Nanobody variants against an aldehyde-activating protein

The target is an aldehyde-activating protein from Alphaproteobacteria, possibly a single domain of it: MTRKAHCCCGACSIEVEGDPVLNAVCHCGNCKRRTGSAFGWSAYFADERVTARAGDFGLYEITGANPQQRWFCAACGTTLLWKADAWPARTGVAGGCFTEIPLPEPTATVSNNGRCAWLGLPGDWRTAL

The starting binder is a nanobody, numbered sequentially along its chain: QVQLVESGGGLVQPGGSLRLSCAASGSIAKFILLGWYRQAPGEQRESVASMFLKVIIDYADSVKGRFTISRDNAKNTVALQMNSLKPEDTAVYYCHAAEEVGDDYRGYWGQGTQVTVSS

In silico complex, binder last:
Amino acid sequence: MTRKAHCCCGACSIEVEGDPVLNAVCHCGNCKRRTGSAFGWSAYFADERVTARAGDFGLYEITGANPQQRWFCAACGTTLLWKADAWPARTGVAGGCFTEIPLPEPTATVSNNGRCAWLGLPGDWRTAL
Amino acid sequence: QVQLVESGGGLVQPGGSLRLSCAASGSIAKFILLGWYRQAPGEQRESVASMFLKVIIDYADSVKGRFTISRDNAKNTVALQMNSLKPEDTAVYYCHAAEEVGDDYRGYWGQGTQVTVSS
Repeated sequence: MTRKAHCCCGACSIEVEGDPVLNAVCHCGNCKRRTGSAFGWSAYFADERVTARAGDFGLYEITGANPQQRWFCAACGTTLLWKADAWPARTGVAGGCFTEIPLPEPTATVSNNGRCAWLGLPGDWRTAL
Repeated sequence: QVQLVESGGGLVQPGGSLRLSCAASGSIAKFILLGWYRQAPGEQRESVASMFLKVIIDYADSVKGRFTISRDNAKNTVALQMNSLKPEDTAVYYCHAAEEVGDDYRGYWGQGTQVTVSS
């Protein structure tokens, strides 16, 4: 199944084939700051499942012990995808940006020391700290 | 600093089996990603088998049904059982682990173990 994620303005997009290998809600501070929200929806695909990308992206690089690259729409600022050295051979994609053919429900929640106290999530998800 | 040490590589005939093991210097219970990767000469390193959050397993299409990843928390080891080996499986196999450290992730690689599938 081919799915497309796109930014707020539609100028940037990424196409993927199949389901993510990890479909998770992440409560870490970096994901909260990236989204301006209570968590990030991080959908990781095997790199070979990323079949296209289009549009004019800006790049934000995180340096240090876990180098990471984030691509955001140069026009509207939506961060659409990222790569991190700690997650080799994987591309992270913003799960909420799949609006036409949505992703399946997440199966996991990670970095739960950062979970907002008011946030309830389905109990059958795999929980990791 | 976590150290990972692979073992179990070697020379095997097509159709044969090998079991790779990856020993960690500390507890593997903390890792949110454990996996095996491989690299043949002149190629990029590719994912072979990954275990996310202890239970979510993904295999490369080329190895599905032939390879099995497993973990032993008591021994702090990760294993890759490789059956029905093909010449195309010839590569250096690397163990990888990642853990969360604060708002960041730390990845660790082993030194690699050679697997050669040849008549």

All structures here are computed, and every gain, loss or tie in binding is a prediction rather than a measurement.

The first variant is K54G, in the binder's CDR2, where the lysine has no lasting contact with the target. The calculation favors it. Glycine makes no contact either, and the binder gives up the contact of L53 with target L22 and the backbone hydrogen bond from Y105 to target N66. The contacts therefore do not explain the gain, though glycine may let the loop turn with less strain. K54G becomes the current lead.

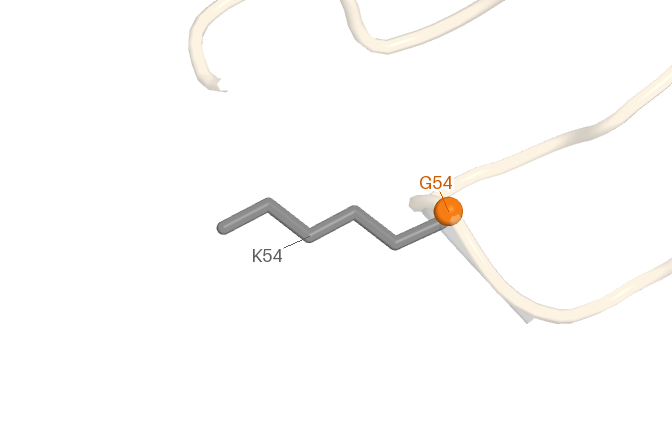
K54G, with no target residue near enough to draw; in the close-ups the old side chain is gray, the new one orange and target residues blue. These views use one predicted model apiece and draw its polar contacts as dashes; the description keeps to bonds found in a majority of the models.

F52I+I56V trims two CDR2 side chains. F52 lies against a hydrophobic patch formed by the target's V21, L22 and W87, while I56 only grazes target V21, L22 and T107. This variant ranks lower than the current lead. I52 reaches the same residues as the phenylalanine did, and V56 keeps a faint contact with V21. Elsewhere, binder I32 leaves target W87 and binder D104 loses its hydrogen bond to target N66. Smaller side chains may cover the patch less fully, but the two edits cannot be judged separately.

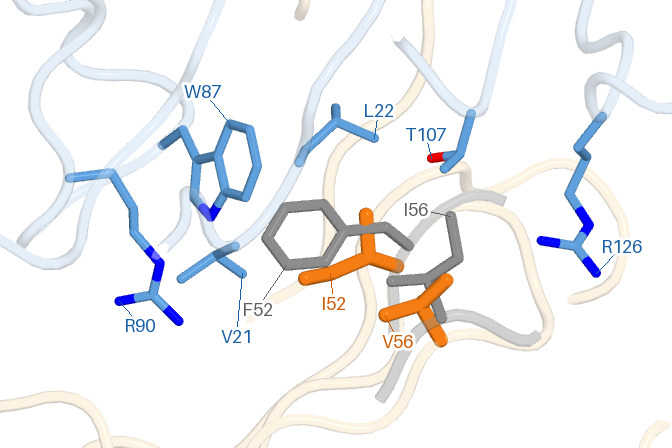
F52I+I56V beside target V21, L22, W87, R90, T107 and R126.

Y105F removes the hydroxyl from a CDR3 tyrosine that rests against target W87. It comes out behind in the prediction. F105 only brushes target N66 and A86, and binder I32 also loses W87, although binder H96 gains a hydrogen bond to the backbone of A86. The likely cost is that the tryptophan is left less well covered.

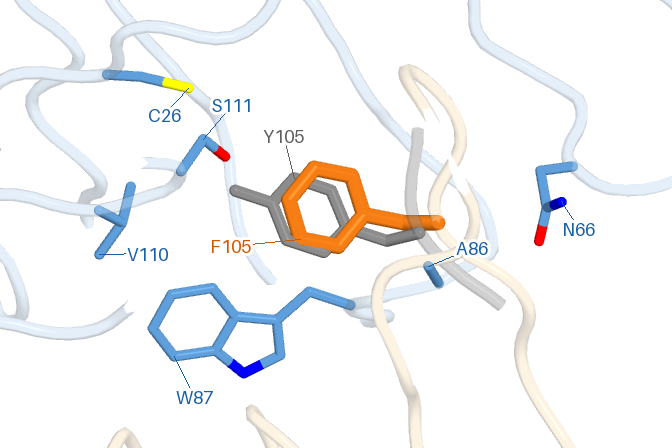
Y105F with target N66, A86, W87, V110 and S111 around it.

L53E puts a carboxylate in CDR2, in place of a leucine that contacts V110 on a target strand. The calculation strongly disfavors it. E53 sits against target A128 instead and forms no salt bridge. Binder F52 slides from target V21 and W87 over to A108 and V110, and binder I57 moves against W87 as I32 leaves it. A charge among these nonpolar side chains probably gives up water without finding a partner in return.

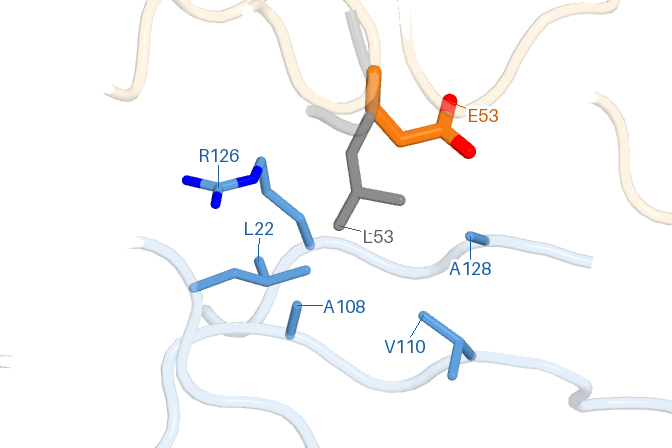
L53E near target L22, A108, V110, R126 and A128.

D103Y changes a CDR3 aspartate that meets a target helix. D103 hydrogen-bonds to the backbone of G29 and lies against that residue, bonds through its own backbone to N30, and forms a salt bridge with R33. The variant ranks far lower. The binder is modelled in a different pose, with Y103 simply leaning on R33. A bulky, neutral ring cannot reproduce the charge pairing of a short carboxylate, and that loss may be what unsettles the pose.

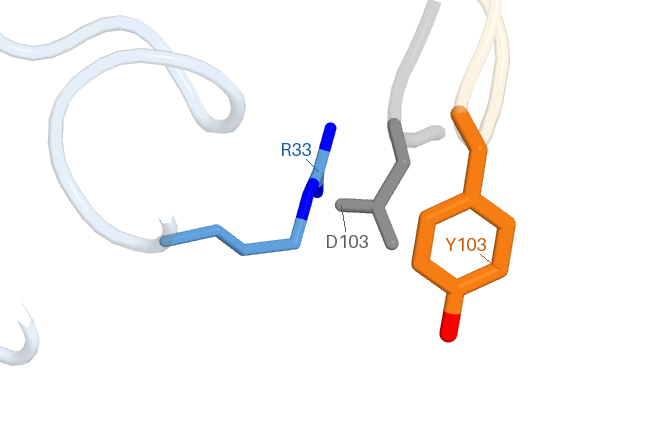
D103Y and target R33, with the old binder laid onto the new pose.

L33Y+S50D pairs an edit in CDR1, where L33 touches target W87, with one in CDR2, where S50 hydrogen-bonds to R90 on a target strand. The pair falls far behind the current lead in the prediction. Y33 still touches W87, and D50 makes a salt bridge with R90, but binder D58 loses its own salt bridge to that arginine. Binder D104 also drops a hydrogen bond to target Q68. The new salt bridge thus only replaces an existing one. Competing carboxylates or crowding by the tyrosine could each account for the result.

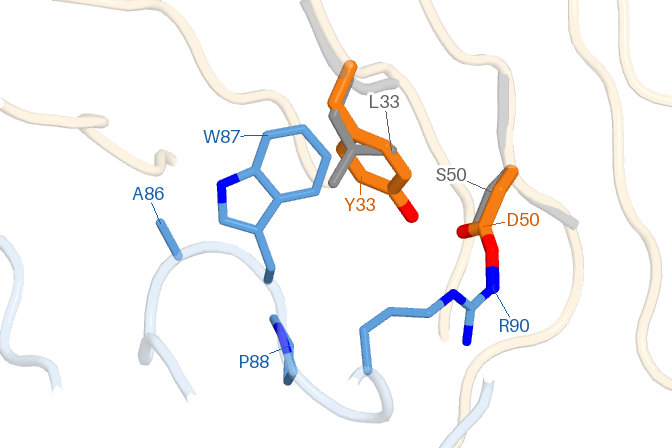
L33Y+S50D next to target A86, W87, P88 and R90.

D103G+G107F makes two changes in CDR3, taking away the aspartate that holds target G29, N30 and R33 and adding a ring at a glycine that just skims target A86. It is heavily disfavored by the calculation. No reliable binding pose emerges, so there are no new contacts to read. Losing the hold on the helix and adding bulk beside A86 are both plausible causes.

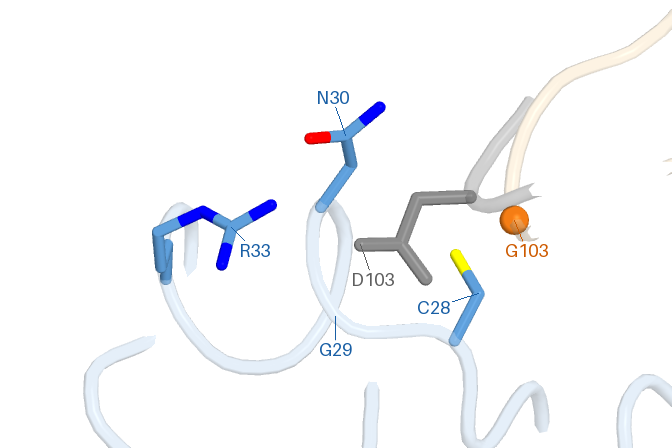
D103G near target C28, G29, N30 and R33, with the variant laid onto the earlier design's pose.

In D104R+Y105E, one CDR3 charge is reversed and another is introduced. D104 lies against target N66 and hydrogen-bonds to both N66 and Q68, while Y105 contacts target W87. This variant ranks much lower, and the model cannot place it on the target with any certainty. A long arginine may not fit where the aspartate did, and glutamate is a poor substitute for a ring beside tryptophan, but neither edit is isolated.

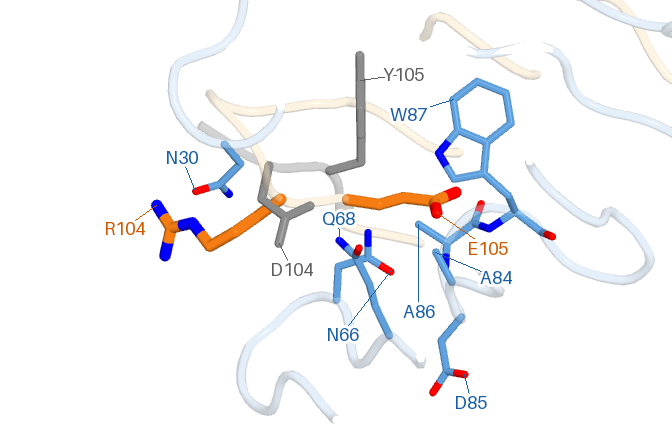
D104R+Y105E near target N66, Q68, A86 and W87, with the variant laid onto the earlier design's pose.

D104S shortens and neutralizes that same aspartate, the partner of target N66 and Q68. It ranks about level with the current lead. S104 stays against N66 but makes neither hydrogen bond. Those bonds appear to add little, perhaps because water serves these amides about as well. The edit is not carried forward.

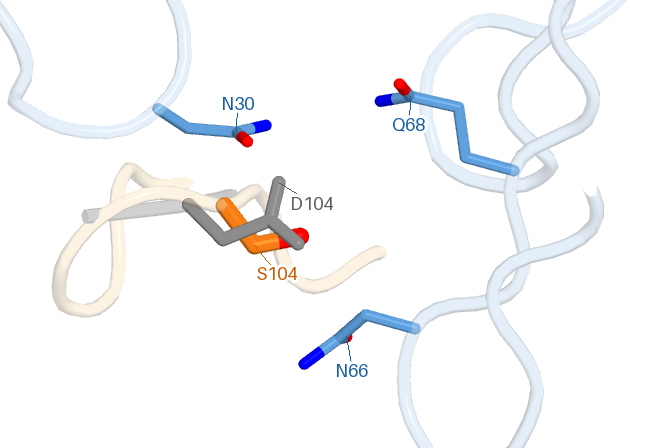
D104S with target N30, N66 and Q68.

E100L+D104S combines the serine at the N66 and Q68 site with another CDR3 edit, at a glutamate that touches and hydrogen-bonds to S111 in a target loop. The prediction puts it far behind. L100 keeps the touch but cannot make the bond, and S104 has only a faint contact with N66. Binder I32, F52 and H96 also lose contact with target W87, V21 and P88, respectively. Since D104S alone is neutral, E100L is the likelier cause, which suggests that the S111 hydroxyl needs a polar partner.

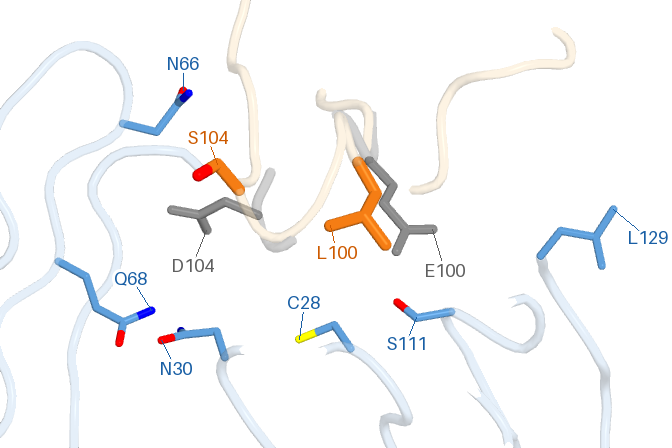
E100L+D104S among target N30, N66, Q68, S111 and L129.

I57L+Y105F joins a CDR2 edit, at an isoleucine with no persistent target contact, to the removal of the hydroxyl from the tyrosine beside target W87. This variant comes out ahead in the prediction. L57 settles against target V21, L22 and W87, while binder F52 moves off V21 and W87 and onto A108 and V110. F105 rests on target A86 and makes a backbone hydrogen bond to N66. Binder H96 bonds to the backbone of A86, and binder I32 leaves W87.

Y105F alone ranks lower against the same lead, so the gain probably comes from I57L or from the two edits working together. Leucine branches farther from the backbone than isoleucine, which may let it fill the hydrophobic patch while F52 covers the neighboring strand surface. Both edits are kept, and the current lead is now K54G+I57L+Y105F.

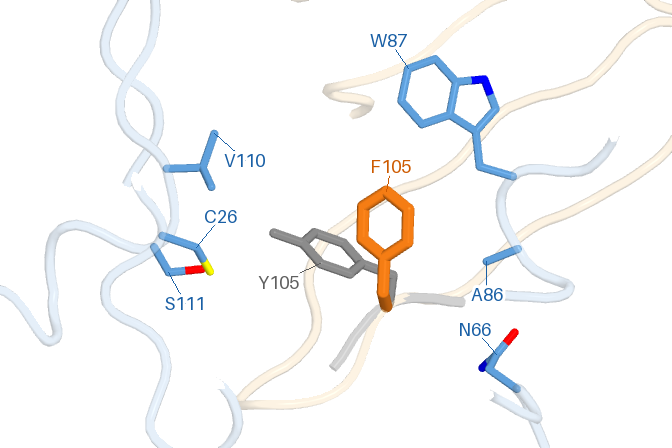
Y105F, from I57L+Y105F, with target N66, A86, W87, V110 and S111.

D103Y is now made in this lead, where the CDR3 aspartate holds the target helix only through its hydrogen bond to the backbone of G29. The calculation disfavors it. Y103 merely grazes target G29 and N30, and binder L57 loses contact with target L22. The penalty is smaller than before, possibly because there is no salt bridge with R33 to lose this time. In both settings, aspartate seems to suit the helix better than a large ring does.

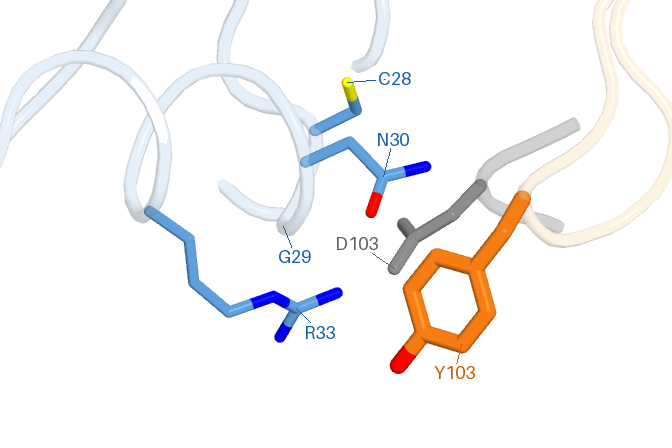
D103Y facing target C28, G29, N30 and R33.

D104L+G107L places two leucines in CDR3. D104 touches and hydrogen-bonds to target N66, and G107 lies just within reach of target A86. The variant ranks far below the current lead. L104 remains against N66 without the bond, and L107 presses on target D85 and A86. Serine has already shown that the bond is dispensable, so its loss is an unlikely explanation. Nonpolar bulk beside the N66 amide or the D85 carboxylate, or the loss of a flexible glycine, seems more probable.

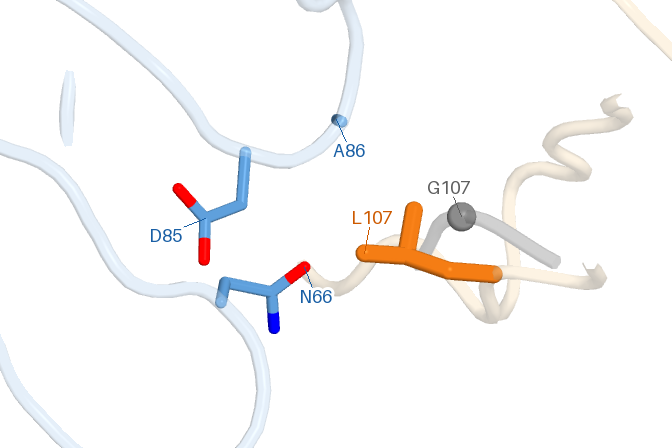
G107L, from D104L+G107L, with target N66, D85 and A86.

L57P replaces the CDR2 leucine that sits on target V21, L22 and W87. It is strongly disfavored by the calculation. P57 holds no lasting contact. Binder F52 returns to W87 and gives up A108, and binder F105 leaves target A86. This supports the view that L57 carries much of the hydrophobic contact, although proline may also distort the binder's backbone.

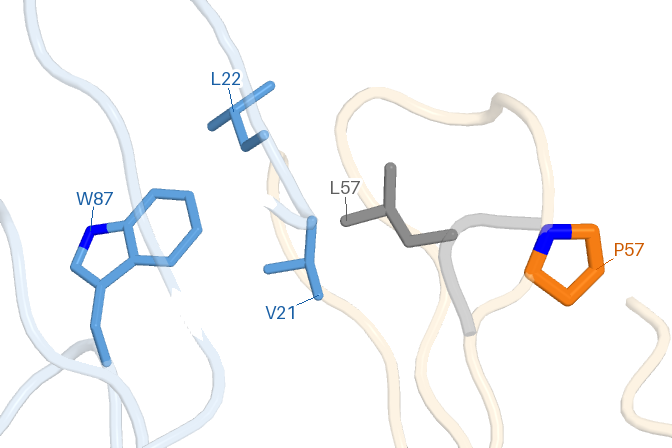
L57P beside target V21, L22 and W87.

R106P changes a CDR3 arginine that has only glancing contact with target N66 and A86. In the prediction it comes out behind. P106 is similarly peripheral, skimming target A65, N66 and A86, but the adjacent F105 loses its contact with A86. The contacts change too little to explain much, and the likely cost is the restriction proline places on the loop.

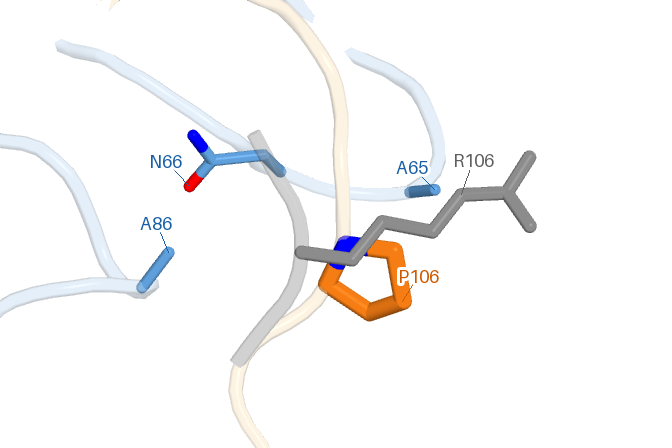
R106P near target A65, N66 and A86.

D104T puts a small, branched polar residue in place of the CDR3 aspartate that touches and hydrogen-bonds to target N66. The calculation finds little to choose between it and the current lead. T104 keeps the contact without the bond. Binder D103 moves against target G29, and binder F105 leaves target A86. As with serine, a compact polar side chain seems to be enough here. The lead keeps D104.

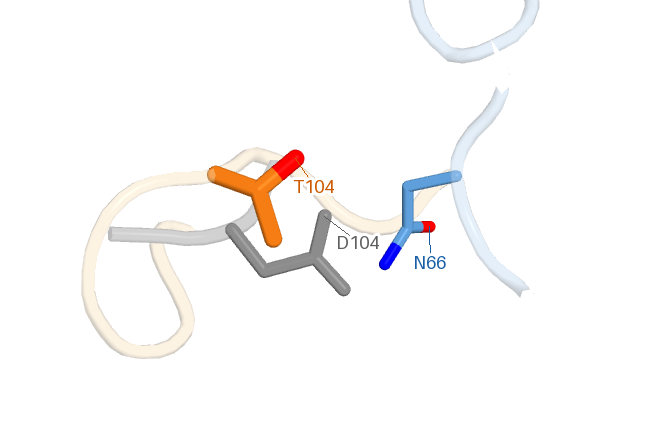
D104T with target N66.

L33V shortens the CDR1 leucine that contacts target W87. Its rank is essentially unchanged from the current lead. V33 still reaches W87, and binder F105 now touches it too. Binder D103 gains contact with target G29, while L57 loses target L22 and E100 sits less closely against target S111. These small shifts appear to cancel, and the edit is not kept.

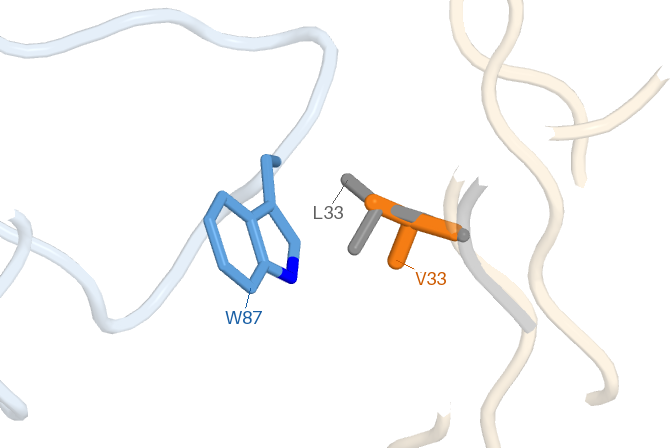
L33V against target W87.

The best design overall is K54G+I57L+Y105F, which ranks far higher than the starting nanobody and has a confidently predicted interface.

Its sequence is: QVQLVESGGGLVQPGGSLRLSCAASGSIAKFILLGWYRQAPGEQRESVASMFLGVILDYADSVKGRFTISRDNAKNTVALQMNSLKPEDTAVYYCHAAEEVGDDFRGYWGQGTQVTVSS

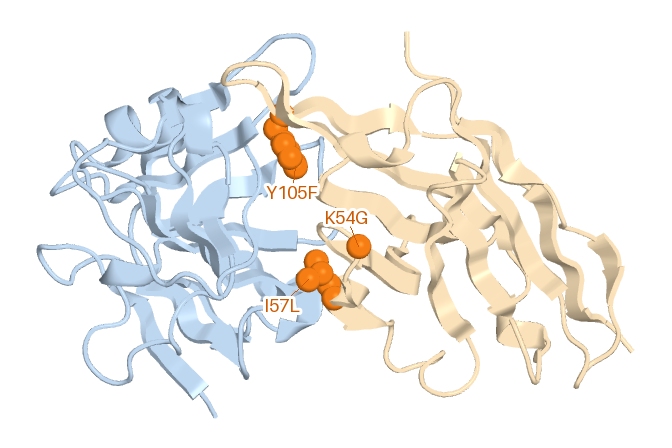
The final complex, with the target pale blue, the binder pale orange and the side chains that differ from the start as orange spheres.

The predictions favor a binder that covers the target's hydrophobic surface closely. Leucine at binder position 57 suits V21, L22 and W87, with F52 spanning L22, A108 and V110 and a nonpolar residue at 53 beside A128. Either leucine or valine at 33 serves W87. Binder Y37, H96 and W109 gather around target P88, though they are never varied here. Glycine is preferred to lysine at 54, and phenylalanine at 105 is favored only in company with L57.

Around this core, the calculations favor keeping the polar partners: E100 for target S111, D103 for the helix at G29, and a small polar residue such as aspartate, serine or threonine at 104 for N66. The modelled complex also retains S47, S50 and D58 around target R90, and D61 paired with target R49. The changes to avoid are a carboxylate at 53, tyrosine at 103, proline at 57 or 106, and probably leucine at 100. Large residues at 104 or 107, aspartate at 50, tyrosine at 33 and glutamate at 105 are also suspect, although each is disfavored only as part of a pair.